User: What surface does this antibody Fv cover on its target, a steroid Delta-isomerase from Actinomycetes?

Target: MAAQQIRETAERYVQLVATGPTSEILSLYAPDAVVEDPIGSDPRHGHEAIEQLYQALESMERKTELHAARIVGNHAAVSFTLVGEAGGHRMTLSAIDAMEFDEQGRITSMRAYWGPRRPDQRTDLSPATGPSAR

Starting Fv: VH: EVQLVESGGVVVQPGGSLRLSCAASGFTFRHRIMSWVRQAPGKGLEWVSLISVDGEEEYYADSVKGRFTISRDNSKNSLYLQMSSLRAEDTALYYCASLFSGFSALIITGMDVWGKGTTVTVSS VL: DIQMTQSPSSLSASVGDRVTITCQASQVVKKALNWYQQKPGKAPKLLIYDASYLQTGVPSRFSGSGSGTDFTFTISSLQPEDIATYYCQQSYSIPLTFGPGTKVDIK

Structure prediction before any mutation:
């Protein structure tokens, strides 16, 4: 039951990243939620800071594809690809989002794993910024 | 404290070459799309170049394409602009700027951090 | 390339006046339109991103609206510290392009 609700929220999140609006994405978050996107960036505390992250997507033609979600207790790990297009330029981002949920099923913590290769990483076979951790 | 500091601007003759540098501190440089913007004396802002977070994609204004090369070294938190075949119309204050984003490989948004600029003068 | 225009090129207004600046893109940019303030001798400062969102730390008297090709920037009550040149800039398409600027003075 709780796992099914968490899975449905994760699926809706990935869908809303593609289709918005930002207000619906925010409704999935607890009011004092913390987002780190990507991991290693300054944390975004609360709806106003989190809103800024998703507002940046609104002007871009974009779509998402959910690859996997793993749920354990009140935690989820969600793998998906975002493809965006603006100004004739096509971009692809593959991310894993680690999420924690409260008793009402709202996201309280989200950490996104994506980013450029660090200088000490092995050459990856994947193009661009694939699903490698950062 | 978030900071961008440009250097390398000098007086140079037409046809000459020059390399500008920009040192970043106080934020995670490798997560930011970086840009050069210039402003000729008494004129408006002109975008010059932009480079993706991993340095794999470089974009240029038509006015500098083929003459300028943007690059970055994420291990040194540094952005560069190699300028060649300089012309009088390249005379400007050159700003280093950073774009914010959570999906920075896909999102070109506003430039939220700016340096104070470095002056390039192309004069015979 | 997307050309940006701004109107007016300059204006003078009294403290407390409502100031409106318009920006027009030669092609659709949806909401990918930013507004910058540049005071004399200083670097530009981002005020508004994606047409209407206020950057952190920017006073609420500044606002933006519009989508597509027509955009409006408003200072609801002009203050002495708002003397500056204001630029719009589209971020929808490379090359990124700025408007020519609007100089705002106090009379």
């Amino acid at each position: 039951m709780a796992a099914q609700q968490i899975r449905e929220t994760a699926e809706r999140y990935v869908q809303l990243v593609a289709t918005g609006p930002t207000s619906e994405i925010l409704s999935l978050y607890a009011p004092d939620a913390v987002v780190e996107d990507p991991i290693g960036s300054d944390p975004r505390h609360g709806h106003e800071a989190i809103e800024q992250l998703y507002q940046a997507l609104e002007s871009m033609e974009r779509k998402t594809e959910l690859h996997a979600a793993r749920i354990v207790g009140n935690h989820a790990a969600v793998s998906f690809t975002l493809v965006g297009e603006a100004g004739g330029h096509r971009m692809t981002l593959s991310a894993i989002d680690a999420m924690e949920f409260d008793e009402q099923g709202r996201i309280t913590s989200m950490r996104a794993y994506w980013g450029p290769r660090r200088p000490d990483q092995r050459t990856d076979l994947s193009p661009a910024t694939g699903p490698s951790a950062r | 404290e978030v900071q961008l500091v440009e250097s390398g601007g000098v007086v140079v003759q037409p046809g000459g070459s020059l390399r500008l540098s920009c040192a970043a501190s106080g934020f995670t440089f490798r997560h930011r799309i970086m840009s050069w913007v210039r402003q000729a004396p008494g004129k408006g802002l002109e975008w010059v170049s932009l480079i993706s977070v991993d340095g794999e994609e470089e974009y240029y204004a038509d006015s500098v394409k083929g003459r300028f090369t943007i690059s970055r070294d994420n291990s040194k938190n540094s952005l560069y602009l190699q300028m060649s075949s300089l012309r009088a119309e390249d005379t400007a204050l050159y700003y280093c700027a950073s774009l914010f984003s959570g999906f920075s490989a896909l999102i070109i948004t506003g430039m939220d951090v700016w340096g104070k600029g470095t002056t390039v003068t192309v004069s015979s | 390339d997307i050309q940006m225009t701004q109107s007016p090129s300059s204006l003078s207004a009294s403290v407390g006046d409502r100031v409106t600046i318009t920006c027009q893109a030669s092609q659709v940019v949806k909401k990918a339109l930013n507004w910058y303030q540049q005071k004399p001798g200083k670097a530009p400062k981002l005020l508004i991103y994606d047409a209407s969102y206020l950057q952190t730390g920017v006073p609420s008297r500044f606002s933006g609206s519009g989508s597509g090709t027509d955009f409006t920037f408003t200072i609801s009550s002009l203050q002495p510290e708002d003397i500056a040149t204001y630029y719009c800039q589209q971020s929808y398409s490379i090359p990124l392009t700025f408007g020519p600027g609007t100089k705002v003075d106090i009379k």

Advisor: It covers a largely nonpolar patch formed by a helix bearing Leu53 and Leu57, strands bearing Leu82, Met91 and Leu93, and loops bearing Pro38 and Pro116. CDR-H3 sits between helix and strands.

H: and L: mark the binder's heavy and light chains, and unprefixed residues are the target's. Numbering runs sequentially along each chain. All structures and outcomes here come from a structural model, so they are plausible but untested predictions. Each design is compared with the incumbent, the best so far.

User: Say whether H:S104Y raises predicted binding.

Advisor: It does, and becomes the incumbent. The CDR-H3 serine only grazes Trp114. Tyrosine packs against Asp37, Phe80, Leu82, Leu93, Ala95, Ala112 and Trp114, and hydrogen-bonds to Asp97. A ring tipped with a hydroxyl seems well matched to a greasy pocket containing a polar partner.

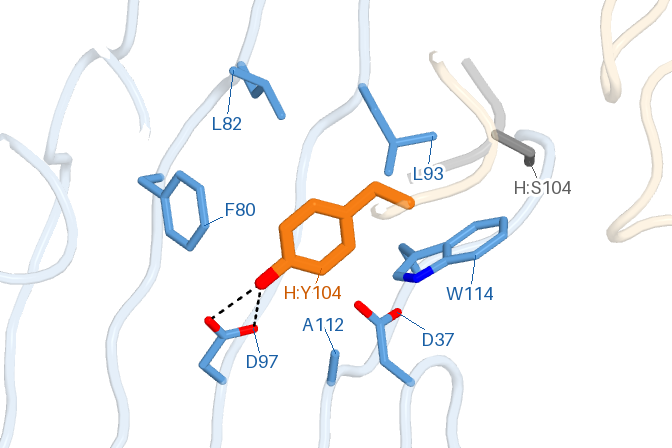
H:S104Y near Phe80, Asp97 and Trp114, with the old side chain gray, the new one orange and target residues blue. The close-ups each come from a single predicted structure, whose polar contacts are dashed; only those that persist from model to model count as bonds in the text.

User: What verdict would you give H:T109R?

Advisor: Neutral; predicted binding is flat, so threonine stays. It skims Ala56, whereas arginine packs there and hydrogen-bonds to the backbone of Gln52. These contacts may merely repay the cost of immobilizing a long side chain.

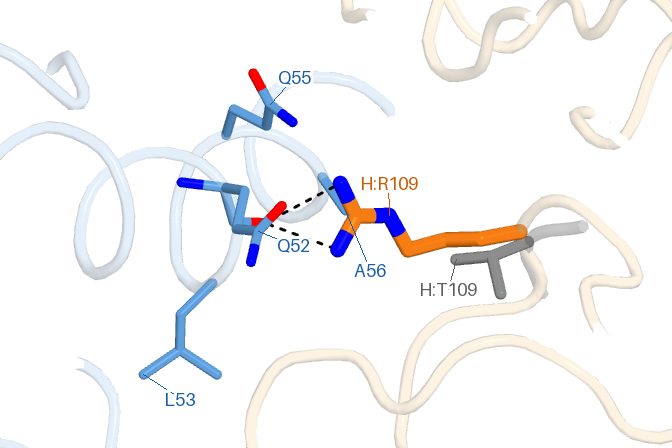
H:T109R beside Gln52 and Ala56.

User: True or false: H:S101P with H:A105G strengthens binding.

Advisor: True, modelled binding improves, and both carry forward. H:Ser101 hardly reaches Arg44, while proline rests on Pro38. Glycine gives up alanine's packing on Trp114, which H:Val53 now contacts, and H:Tyr104 gains a hydrogen bond to Tyr13. The loop may settle better, but neither mutation can be credited alone.

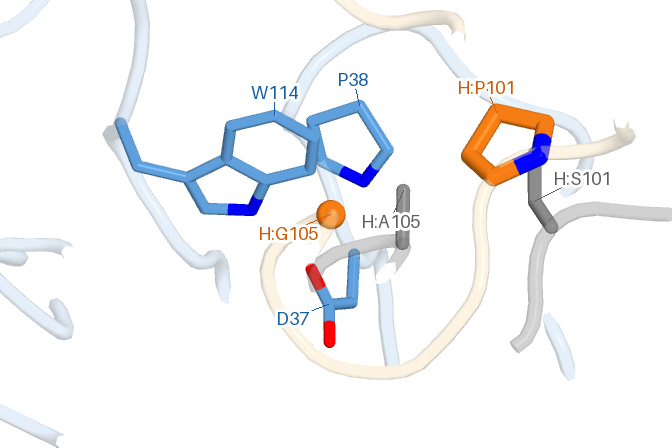
H:S101P and H:A105G with Asp37, Pro38 and Trp114.

User: Is the H:H31F variant predicted to bind more strongly?

Advisor: No, it appears comparable, and the incumbent stands. Both rings pack on Pro38 and Trp114 from CDR-H1. Phenylalanine loses histidine's hydrogen bond to the Trp114 backbone, perhaps offsetting that by burying more nonpolar surface.

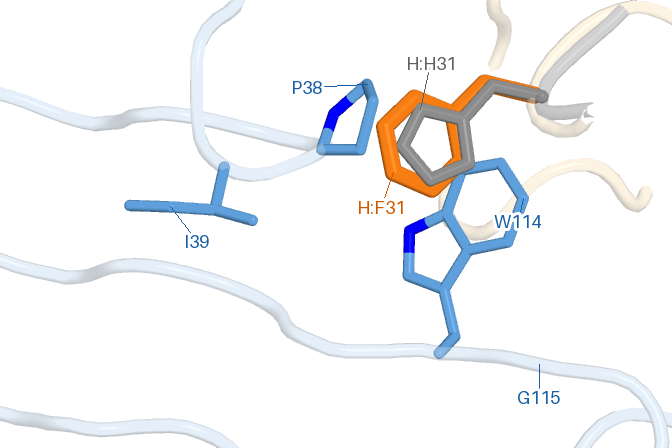
H:H31F near Pro38 and Trp114.

User: Could H:P101W with H:F103Y boost affinity?

Advisor: No, predicted binding falls sharply. In the incumbent, H:Pro101 touches Pro38 and H:Phe103 lies against Val17, Leu53, Tyr54, Leu57 and Leu82. The mutant cannot be placed reliably, so there are no new contacts to interpret. Crowding is possible, since both side chains grow.

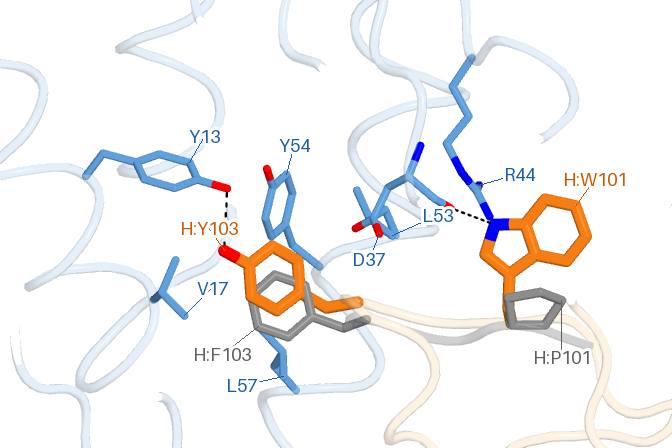
H:P101W and H:F103Y with Asp37, Leu53, Tyr54 and Leu57.

User: Say whether H:F103R raises binding.

Advisor: It doesn't; the prediction is much weaker. Arginine hydrogen-bonds to Tyr13 and Tyr54 and forms a salt bridge with Asp37, but loses phenylalanine's packing on Val17 and Leu82. H:Tyr104 also loses its bonds to Tyr13 and Asp37. Arginine probably buries a costly charge while competing for its neighbour's partners.

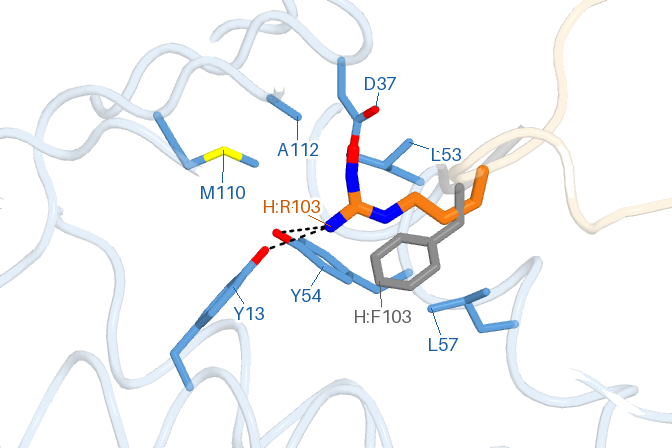
H:F103R among Tyr13, Asp37 and Tyr54.

User: What is your verdict on H:F103P?

Advisor: Favourable; computed binding goes up, making this the incumbent. Proline keeps Leu53 and Leu57 and adds Ala56, while releasing Val17, Tyr54 and Leu82. The contacts alone don't explain the gain; proline may hold the loop in a shape that fits.

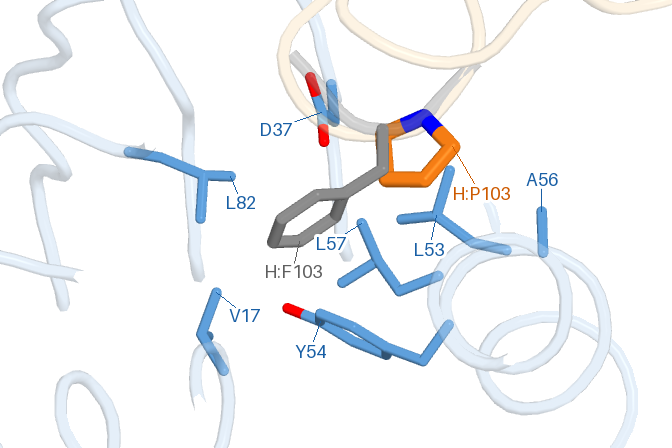
H:F103P against Leu53, Ala56 and Leu57.

User: True or false: H:L106F with H:I108N strengthens binding.

Advisor: False; modelled binding gets far weaker. Within CDR-H3, phenylalanine keeps leucine's contacts with Leu82 and Met91, trading Val83 for Leu57 and Met60. Asparagine exchanges isoleucine's packing on His89 and Met91 for a hydrogen bond to the Ala56 backbone. The binder shifts, and CDR-H1 loses Trp114 and Pro116. Either mutation could be responsible.

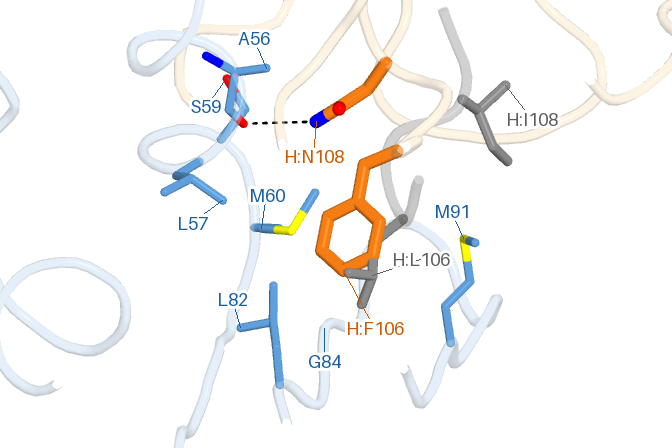
H:L106F and H:I108N near Ala56, Met60 and Met91.

User: Is H:V53P predicted to bind more strongly?

Advisor: No, it appears to bind more weakly. Both residues contact Trp114 from CDR-H2, but with proline, H:His31 loses its hydrogen bond to Trp114, H:Tyr104 leaves that residue, and H:Pro101 leaves Pro38. Despite new contacts elsewhere, restricting this backbone may unsettle neighbouring loops.

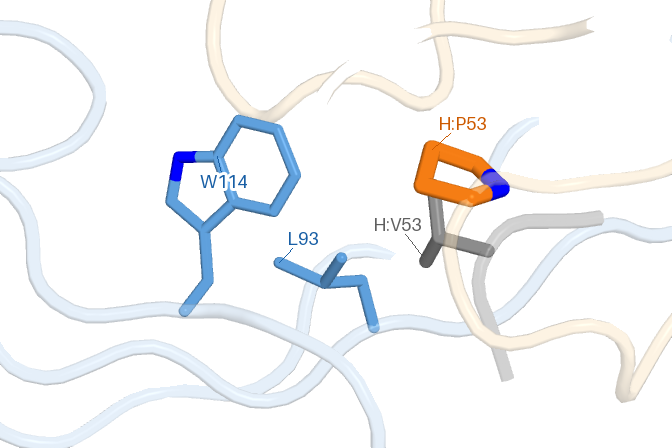
H:V53P near Leu93 and Trp114.

User: Could H:I108F with L:I94E boost affinity?

Advisor: No, expected binding drops steeply. Phenylalanine keeps Met91 but loses isoleucine's contact with His89. In CDR-L3, L:Ile94 packs on His89 and makes a backbone hydrogen bond with Gly87; glutamate loses that bond and scarcely meets His89. The binder also moves. Uncovering His89 may matter, though the two effects cannot be separated.

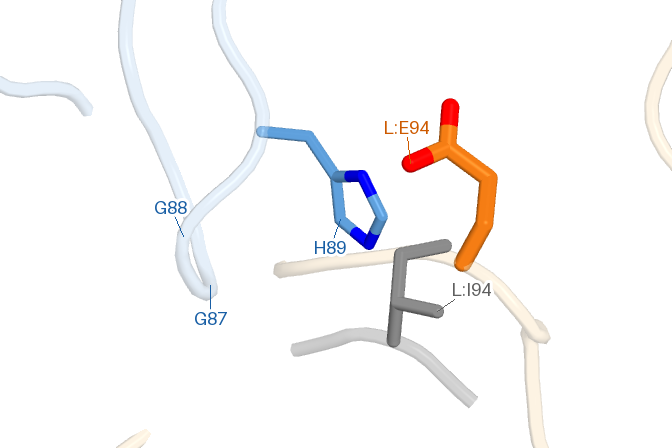
L:I94E beside Gly87 and His89.

User: Say whether H:G102P raises binding.

Advisor: It doesn't; it greatly lowers predicted binding. Glycine and proline both just brush Asp37 and Trp114, and H:Val83's counterpart position is not involved: Val83 is a target residue, and it merely loses contact with H:Leu106. So small a change explains little. The loop may need a backbone conformation that glycine alone adopts easily.

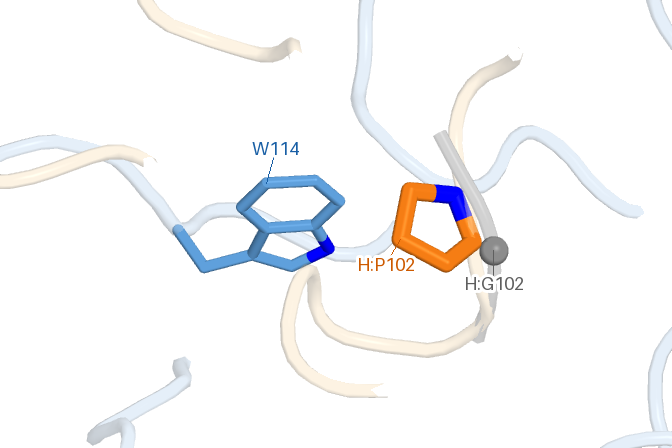
H:G102P near Trp114.

User: What verdict would you give H:L106F alone?

Advisor: Unfavourable; computed binding goes down. The ring retains Leu82 and Met91 and swaps Val83 for Met60 and Leu93, but the binder shifts and CDR-H1 again loses Trp114 and Pro116. The ring is probably too bulky. The earlier pair fares worse still, suggesting H:I108N adds its own penalty there.

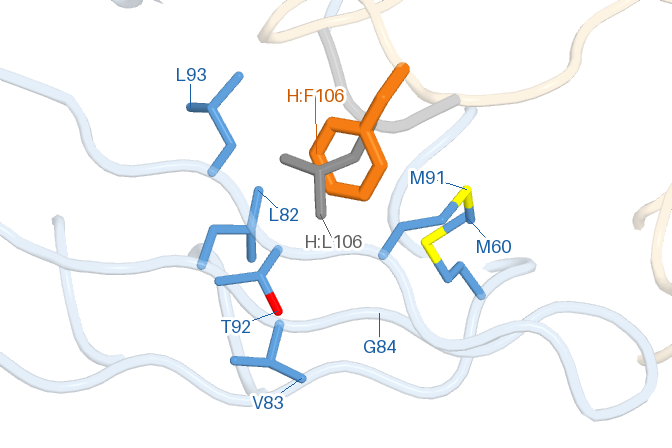
H:L106F among Met60, Leu82, Met91 and Leu93.

User: True or false: H:L106V strengthens binding.

Advisor: True, predicted binding improves, and valine joins the incumbent. It keeps Leu82 and Met91 and exchanges Val83 for Thr92 and Leu93. H:Leu50 now reaches Met91 and H:Pro103 reaches Tyr54, although some contacts go, including the H:His31 hydrogen bond to Trp114. A compact side chain seems to seat better against these strands.

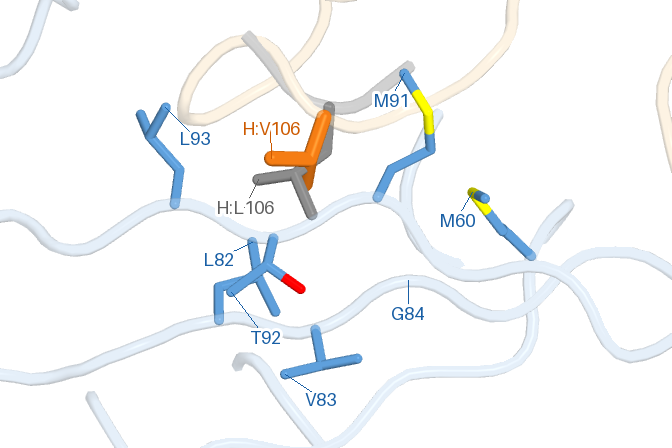
H:L106V against Leu82, Met91, Thr92 and Leu93.

User: Is H:Y104R predicted to bind more strongly?

Advisor: No, it appears to bind far more weakly. Arginine forms a salt bridge with Asp97 and hydrogen-bonds to the Phe80 backbone, but loses tyrosine's bonds to Tyr13 and Asp37 and its packing on Tyr13, Val17 and Ala112. Pairing the charge apparently cannot compensate for burying it and removing the ring.

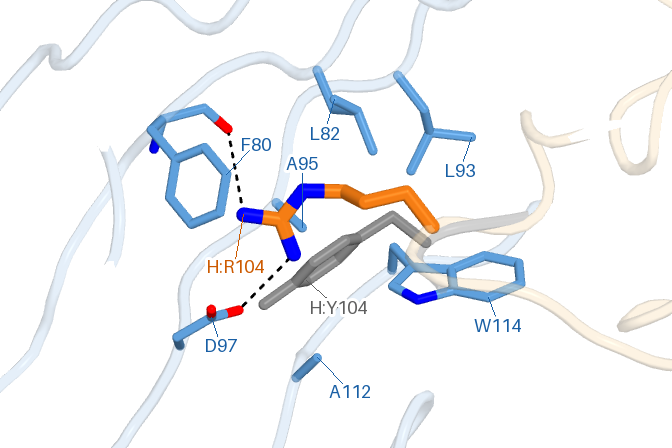
H:Y104R with Phe80, Leu82 and Asp97.

User: Could H:G102K boost affinity?

Advisor: No, modelled binding is much reduced. Glycine lies in faint contact with Asp37 and Leu53. Lysine hydrogen-bonds to the Gln55 backbone, while L:Tyr53 loses its bond to Gln55 and H:Ile107 leaves Ala56. Together with the proline result, this suggests the loop needs glycine's small size or flexibility.

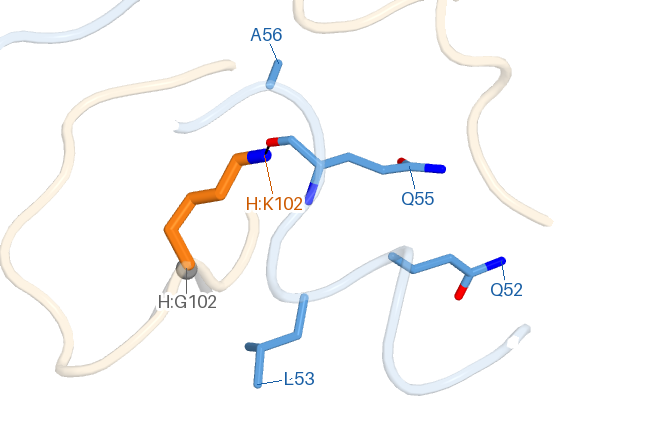
H:G102K beside Leu53, Gln55 and Ala56.

User: Say whether H:Y104L raises binding.

Advisor: It doesn't; predicted binding falls a long way. Of tyrosine's partners, leucine keeps only Leu82, with no hydrogen bonds. The binder shifts, and CDR-H2 contacts with Met91 and Trp114 disappear. Hydrophobicity alone seems insufficient without tyrosine's reach and hydroxyl.

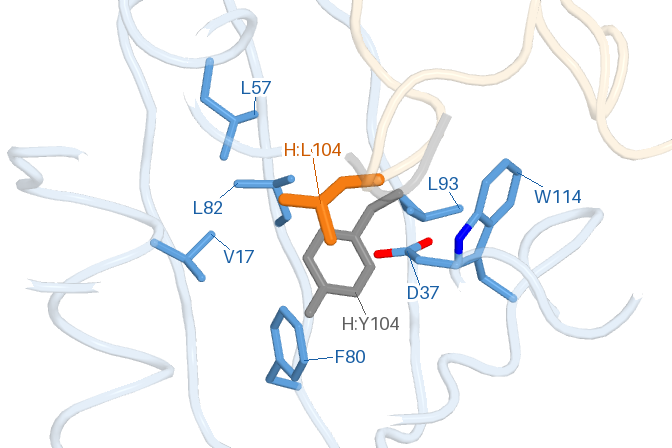
H:Y104L near Phe80, Leu82 and Trp114.

User: What is your verdict on H:P103V?

Advisor: Strongly unfavourable; computed binding drops far. Valine touches Leu53, Tyr54 and Leu57 just as proline does, and adds a backbone hydrogen bond with Leu53. Yet the binder moves, breaking light-chain hydrogen bonds to Gln55 and Ala86. Proline's advantage therefore probably lies in loop shape.

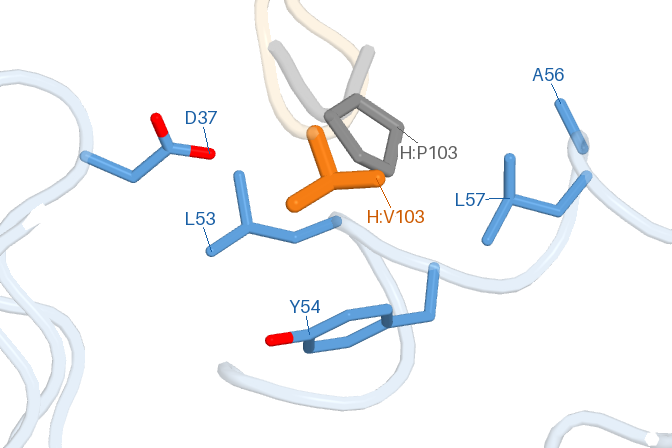
H:P103V against Leu53, Tyr54 and Leu57.

User: Which design is best overall?

Advisor: The one combining H:S101P, H:F103P, H:S104Y, H:A105G and H:L106V, all in CDR-H3. It is predicted to bind far better than the start, with a confidently modelled interface.

Final Fv: VH: EVQLVESGGVVVQPGGSLRLSCAASGFTFRHRIMSWVRQAPGKGLEWVSLISVDGEEEYYADSVKGRFTISRDNSKNSLYLQMSSLRAEDTALYYCASLFPGPYGVIITGMDVWGKGTTVTVSS VL: DIQMTQSPSSLSASVGDRVTITCQASQVVKKALNWYQQKPGKAPKLLIYDASYLQTGVPSRFSGSGSGTDFTFTISSLQPEDIATYYCQQSYSIPLTFGPGTKVDIK

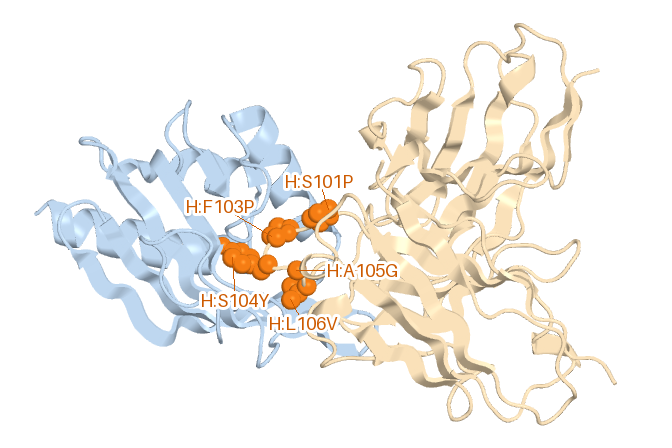
The final complex, with the target pale blue, the binder pale orange and side chains that differ from the start as orange spheres.

User: What does this target want from a binder?

Advisor: The predictions favor tyrosine at H:104, filling the pocket around Phe80 and Leu82 and hydrogen-bonding to Tyr13 and Asp97. They favor proline at H:103 against the helix, a compact nonpolar residue at H:106 against the strands, and glycine at H:102. H:Pro101 and H:Gly105 are supported only as a pair.

Around that core, H:Ile107 and H:Ile108 cover Met60, H:Glu57 and H:Tyr59 hydrogen-bond to the backbone of the Met91 strand, and L:Ile94 packs on His89, though their individual contributions are untested.

The predictions disfavor arginine at H:103 or H:104 even with a salt bridge, leucine at H:104, valine at H:103, an aromatic ring at H:106, and proline at H:53 or H:102.